Target, a thiamine-binding protein domain-containing protein from Actinomycetota: MSRVRLEFTVEPFVDAQPGEHVLAAWRAVEGRGYTLSRGPFSSEAVVSAGEAPSLIQEVLRAALWGGATHVSFQVDVLDGDTP

Starting minibinder: GKVKVTEEDLREIRQQINAIRRQVRRELEESGEVSPEEIEEILKELDAIFLEPYRELLKLSRQ

Modelled complex:
Amino acid sequence: MSRVRLEFTVEPFVDAQPGEHVLAAWRAVEGRGYTLSRGPFSSEAVVSAGEAPSLIQEVLRAALWGGATHVSFQVDVLDGDTP
Amino acid sequence: GKVKVTEEDLREIRQQINAIRRQVRRELEESGEVSPEEIEEILKELDAIFLEPYRELLKLSRQ
């Protein structure tokens, strides 16, 4: 099963605590059962390649609904599943 | 001379930090020497290292 590493940024960046634009994006990812790794300026998850397009759409919609003014995505195809 | 740091400059710096973070994760994963949990701990330490100088740049953008 092919996987991708999906990284996204949601701005404005809020150093102290995430705003609704970020929280909504996180809920979209975690709501599908994926685990987030959170950096200072981005979030990332390993997701199935088949689900990635619809998840990206959901994250973008959630972020915009929550007030995001900038959203970016980086998607890297991972070599196949390895235990 | 006075330096003006724009929001576009800050975004580019954030993107470069994210790229470094990706590269570090890749190298740790490829090494096979660290667990996923340890990788996350190392990345959190790296995050703290980046945040301090980033905050100084943010202050300059406010001048």

All structures and outcomes here are model predictions, untested by experiment.

## Variant 1: V3E

Is V3E a gain, a loss or a wash against the reference, the best design so far?

Prediction: A wash. Neither valine nor glutamate makes steady target contact from this binder loop. The starting design remains the reference.

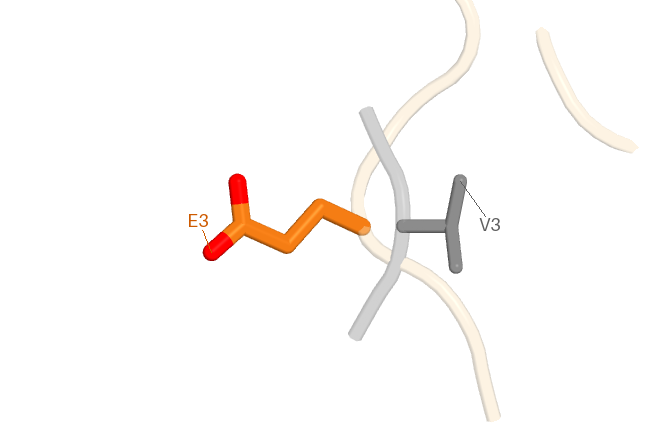
V3E, with no target residue nearby; close-ups show old side chains gray, new ones orange and target residues blue. The close-ups each come from a single predicted structure, whose polar contacts are dashed; some don't hold up in repeat predictions, and the text doesn't count them.

## Variant 2: R25Y

Does R25Y bind less or more avidly than the reference?

Prediction: Less avidly. In binder helix 1, R25 forms a salt bridge with target E44, hydrogen-bonds to S37 and rests against the like-charged R5. Tyrosine only packs against E44, and binder R21 also loses its bridge there. The lost charge pairing probably explains the drop, and R25 stays.

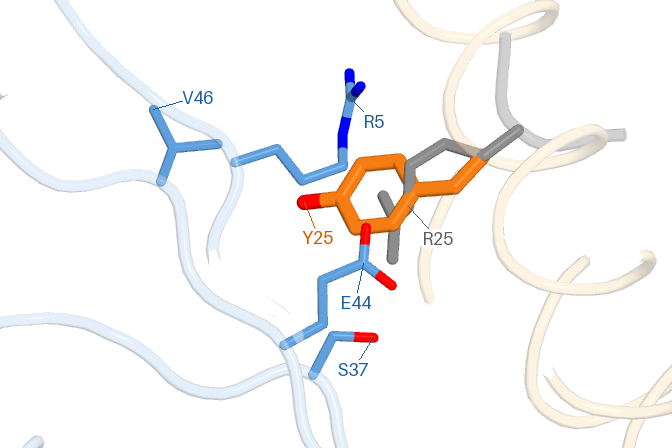
R25Y with target R5, S37, E44 and V46.

## Variant 3: R55E

Does R55E bind more tightly than the reference?

Prediction: No, far less tightly. R55, in binder helix 2, pairs with target D15. Glutamate plausibly turns that attraction into repulsion, though the variant has no reliable pose to confirm this. R55 stays.

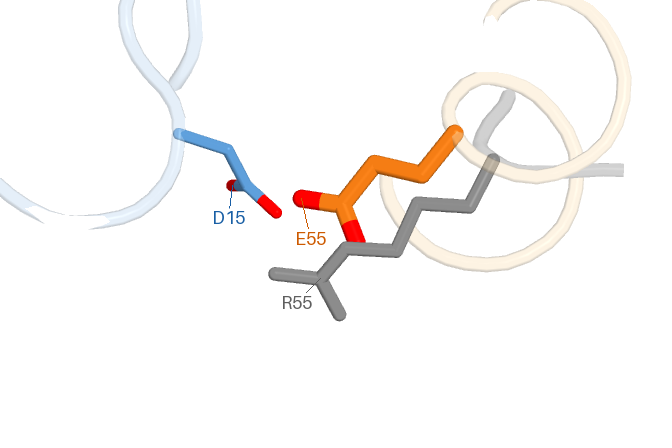
R55E laid onto the earlier design's pose, with target D15.

## Variant 4: V34Y

If we make V34Y, do we lose affinity?

Prediction: No, affinity is about the same. Even the larger tyrosine finds no lasting target contact from this binder loop. The reference is unchanged.

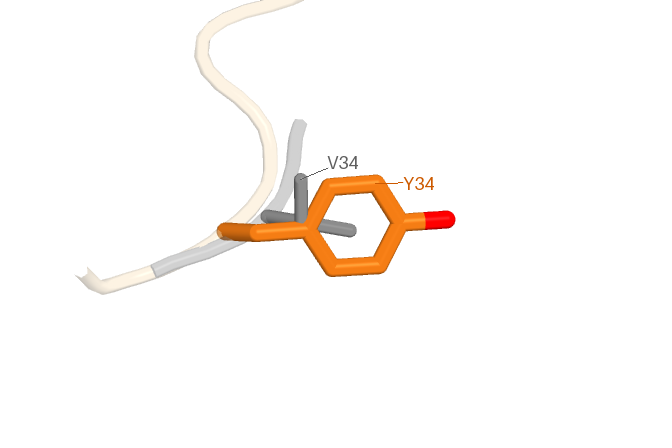
V34Y, with no target residue close enough to draw.

## Variant 5: E7M

Could E7M weaken the interaction?

Prediction: Unlikely; it should stay similar. Methionine removes a negative charge in binder helix 1 near target E11 but makes no steady contact, and binder R11 loses its hydrogen bond to target H70. These effects may cancel or simply be small. The binder keeps E7.

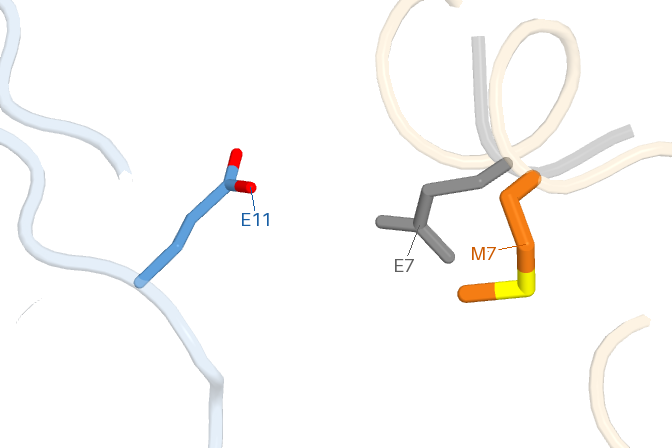
E7M with target E11.

## Variant 6: N18F

Does N18F outperform the reference at binding?

Prediction: No, it underperforms. N18, in binder helix 1, lies against target F41, while phenylalanine also reaches T9 and S42. However, binder R22 loses its salt bridge to target E7, and binder R14 and R25 lose contacts with target F41 and S37, respectively. The ring may be displacing its neighbors. N18 stays.

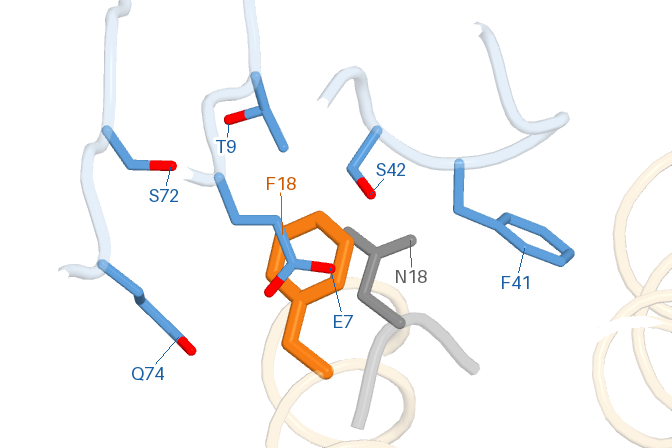
N18F with target residues including T9, F41 and S42.

## Variant 7: R14Y

Quick check on R14Y: gain, loss or wash?

Prediction: Gain. R14, in binder helix 1, bridges to target E11 and touches F41. Tyrosine hydrogen-bonds to E11 and packs against T9, E11 and F13, suggesting that a ring with a polar tip suits this mixed surface. Binder F50 now meets target F41, and binder R62 replaces R55 in pairing with target D15, although hydrogen bonds to target S37 disappear. R14Y becomes the reference.

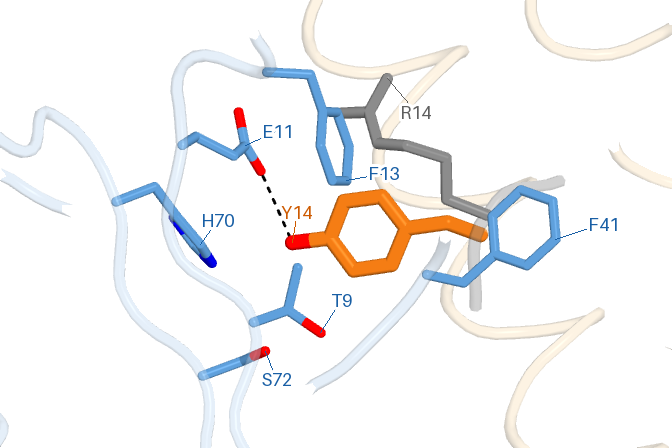
R14Y with target residues including T9, E11, F13 and F41.

## Variant 8: R25Q

Is R25Q a less or more avid binder than the reference?

Prediction: Far less avid. Glutamine still touches target R5 but gives up the salt bridge to E44. As with tyrosine, easing repulsion from R5 apparently cannot repay that loss. R25 stays.

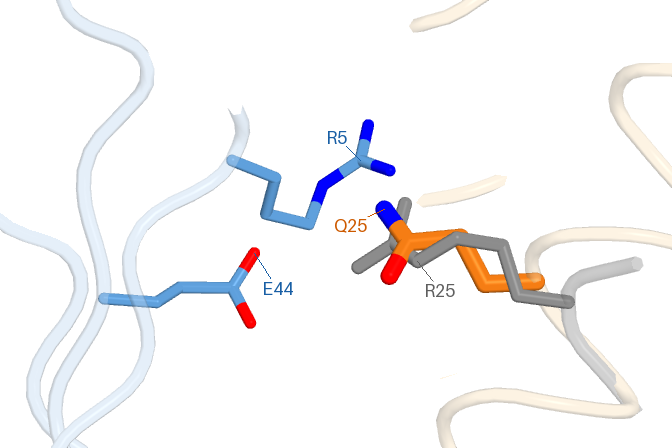
R25Q with target R5 and E44.

## Variant 9: R11H

Does R11H hold the target more tightly than the reference does?

Prediction: No, far less tightly. R11, in binder helix 1, forms a salt bridge with target E11 and a hydrogen bond with H70. The shorter, mostly neutral histidine touches both but offers only a hydrogen bond to E11, while binder Y14 loses its own bond to that glutamate. Arginine's reach and charge seem important, and R11 stays.

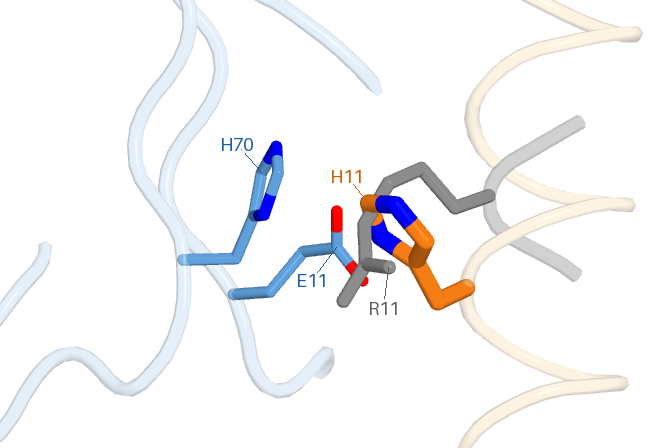
R11H with target E11 and H70.

## Variant 10: P36A

Does making P36A cost affinity?

Prediction: No, affinity is roughly kept. Neither residue steadily touches the target from this spot in binder helix 2. Elsewhere, target D15 trades binder R62 for R55. P36 stays.

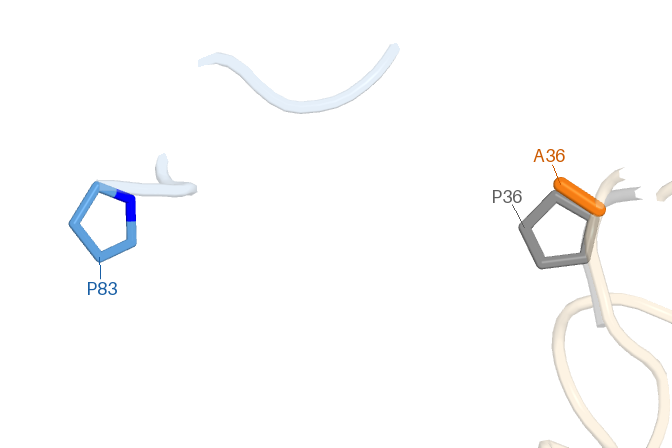
P36A with target P83.

## Variant 11: Y14I

Could Y14I weaken the interaction?

Prediction: Yes, it likely weakens it greatly. Isoleucine touches only target F41, abandoning tyrosine's packing against T9, E11 and F13 and its hydrogen bond to E11. Binder N18 also loses its hold on target F41. Hydrophobicity alone appears insufficient at position 14, and Y14 stays.

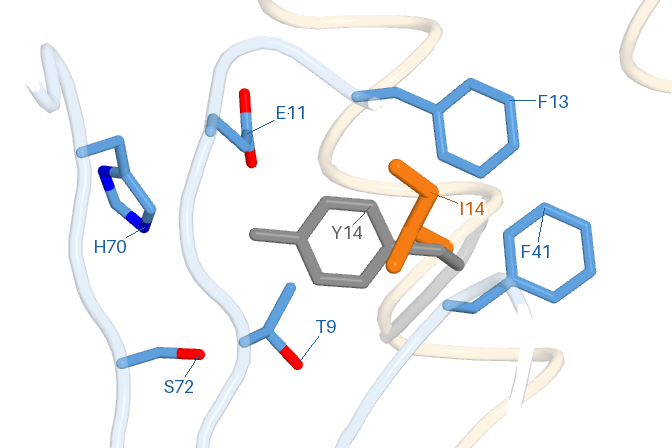
Y14I with target residues including T9, E11, F13 and F41.

## Variant 12: E29Y

Does E29Y outperform the reference?

Prediction: No, they perform alike. E29, in binder helix 1, only grazes target R5 in the reference. Tyrosine rests against T82 and P83 in the target's tail, while binder R62 loses its bridge to target D15. The new packing brings no clear net benefit, and the reference stands.

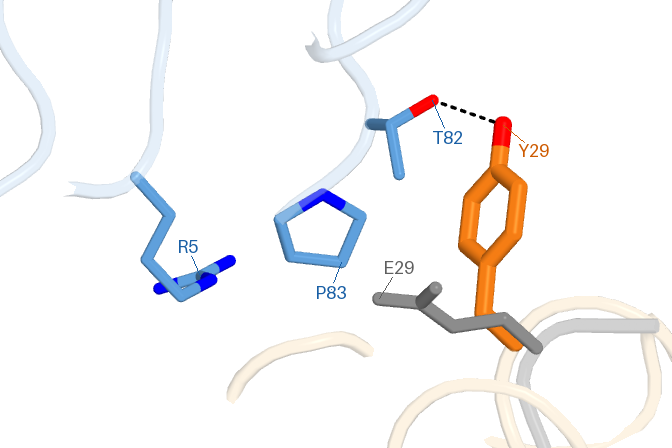
E29Y with target R5, T82 and P83.

## Variant 13: R25D

Is R25D a gain, a loss or a wash?

Prediction: A large loss. Aspartate might complement target R5, but it cannot keep arginine's bridge to E44 and may repel that residue. No dependable pose emerges, so this is inference, though it fits the tyrosine and glutamine results. R25 stays.

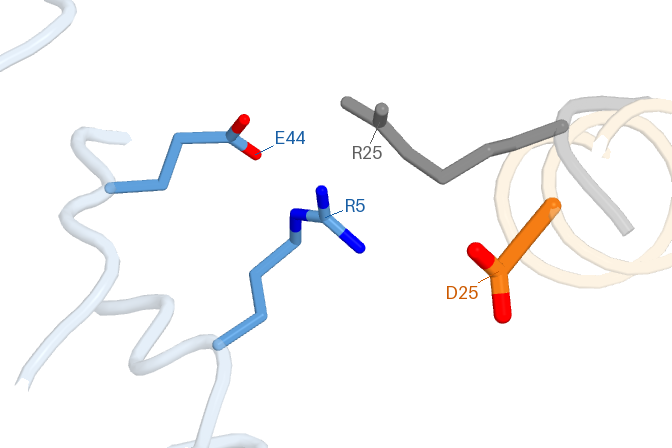
R25D laid onto the earlier design's pose, with target R5 and E44.

## Variant 14: D47L

Would you expect D47L to bind less or more avidly than the reference?

Prediction: Far less avidly. D47, in binder helix 2, sits against target P40. Leucine might seem a natural partner for proline, yet the variant cannot be placed with confidence. The contacts do not explain why. D47 stays.

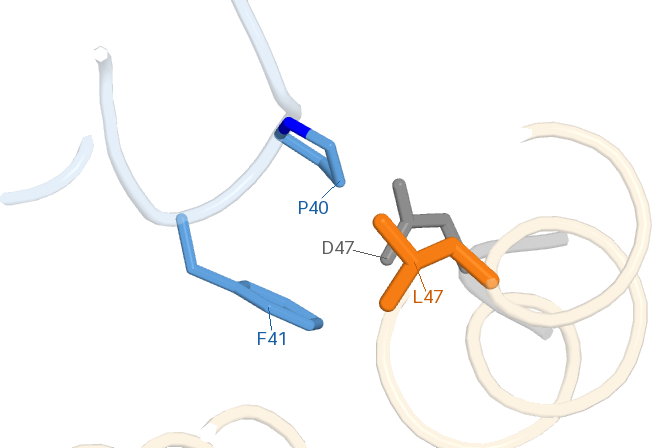
D47L with target P40 and F41.

## Variant 15: Y54F

Does Y54F bind more tightly than the reference?

Prediction: Yes, more tightly. Both rings pack against target F13 and F41 from binder helix 2. Removing the hydroxyl may spare a polar group an unfavorable burial. Binder R55 also takes over from R62 at target D15, and binder L58 and R11 add packing against target D15 and E11, respectively. The reference becomes R14Y+Y54F.

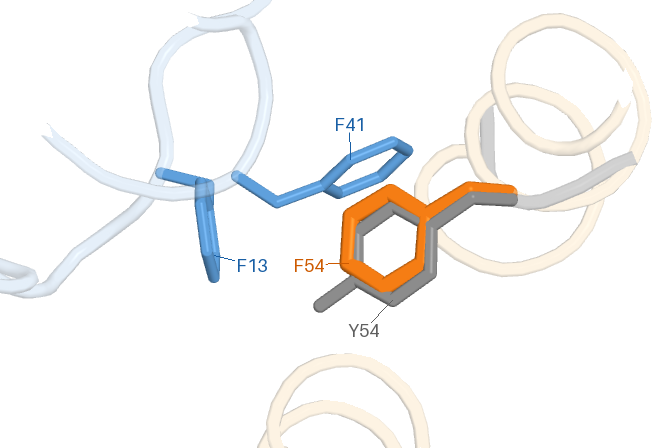
Y54F with target F13 and F41.

## Variant 16: E29Y

If we make E29Y in this reference, do we lose affinity?

Prediction: No, we gain it. Where glutamate barely reaches target R5, tyrosine again packs against T82 and P83, but now also hydrogen-bonds to the side chain and backbone of D81. Binder P36 meets target P83 too, although the packing just added by binder L58 and R11 is lost. The D81 bonds may explain why a previously neutral substitution helps, but why they form only now is unclear. The reference becomes R14Y+E29Y+Y54F.

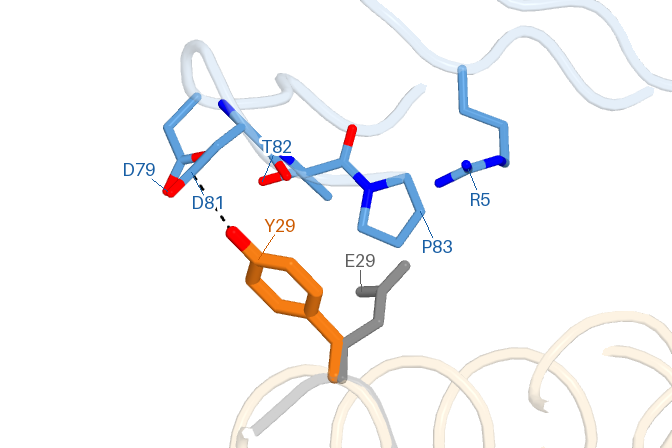
E29Y with target R5, D79, D81, T82 and P83.

## Variant 17: P36A

Could P36A weaken the interaction in this background?

Prediction: Unlikely; it should stay similar. Binder P36 now packs against target P83, which alanine only brushes, so that contact seems to contribute little. P36 stays.

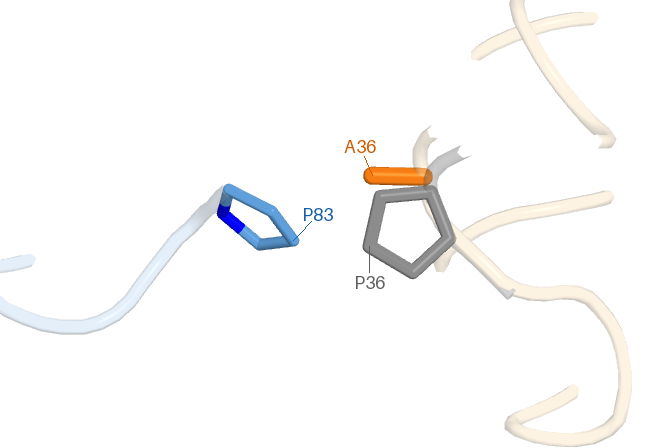
P36A with target P83.

## What this target wants

The best design, R14Y+E29Y+Y54F, is predicted to bind far better than the start, with a confidently modelled interface: GKVKVTEEDLREIYQQINAIRRQVRRELYESGEVSPEEIEEILKELDAIFLEPFRELLKLSRQ

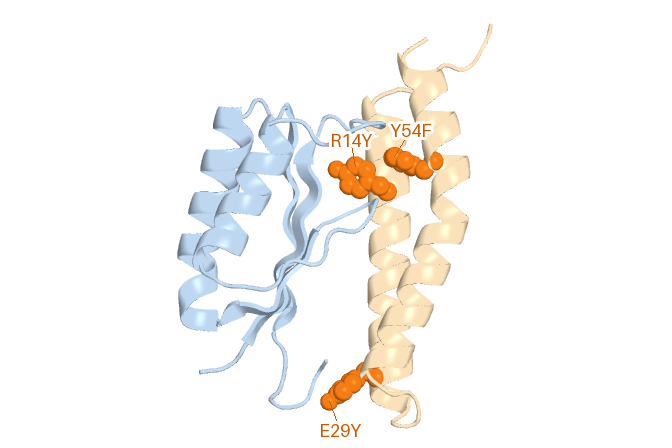
The final complex, with the target pale blue, the binder pale orange and substituted side chains as orange spheres.

The predictions favor aromatic packing around target F13 and F41, framed by arginines that meet the target's acidic residues. Binder position 54 prefers phenylalanine to tyrosine, with I17, N18 and F50 also covering target F41. Tyrosine is favored where its hydroxyl has a partner: at binder position 14, facing target E11, and at 29 when it reaches target D81.

Arginine is the favored residue at binder positions 11, 25 and 55, opposite target E11, E44 and D15, respectively. Binder R21 and R22 add bridges to target E44 and E7, although neither is varied here.

The predictions argue against acidic residues at binder positions 25 and 55, neutral replacements for R11 or R25, and hydrophobic swaps such as Y14I, N18F and D47L. The substitutions tried at binder positions 3, 7, 34 and 36 make little predicted difference.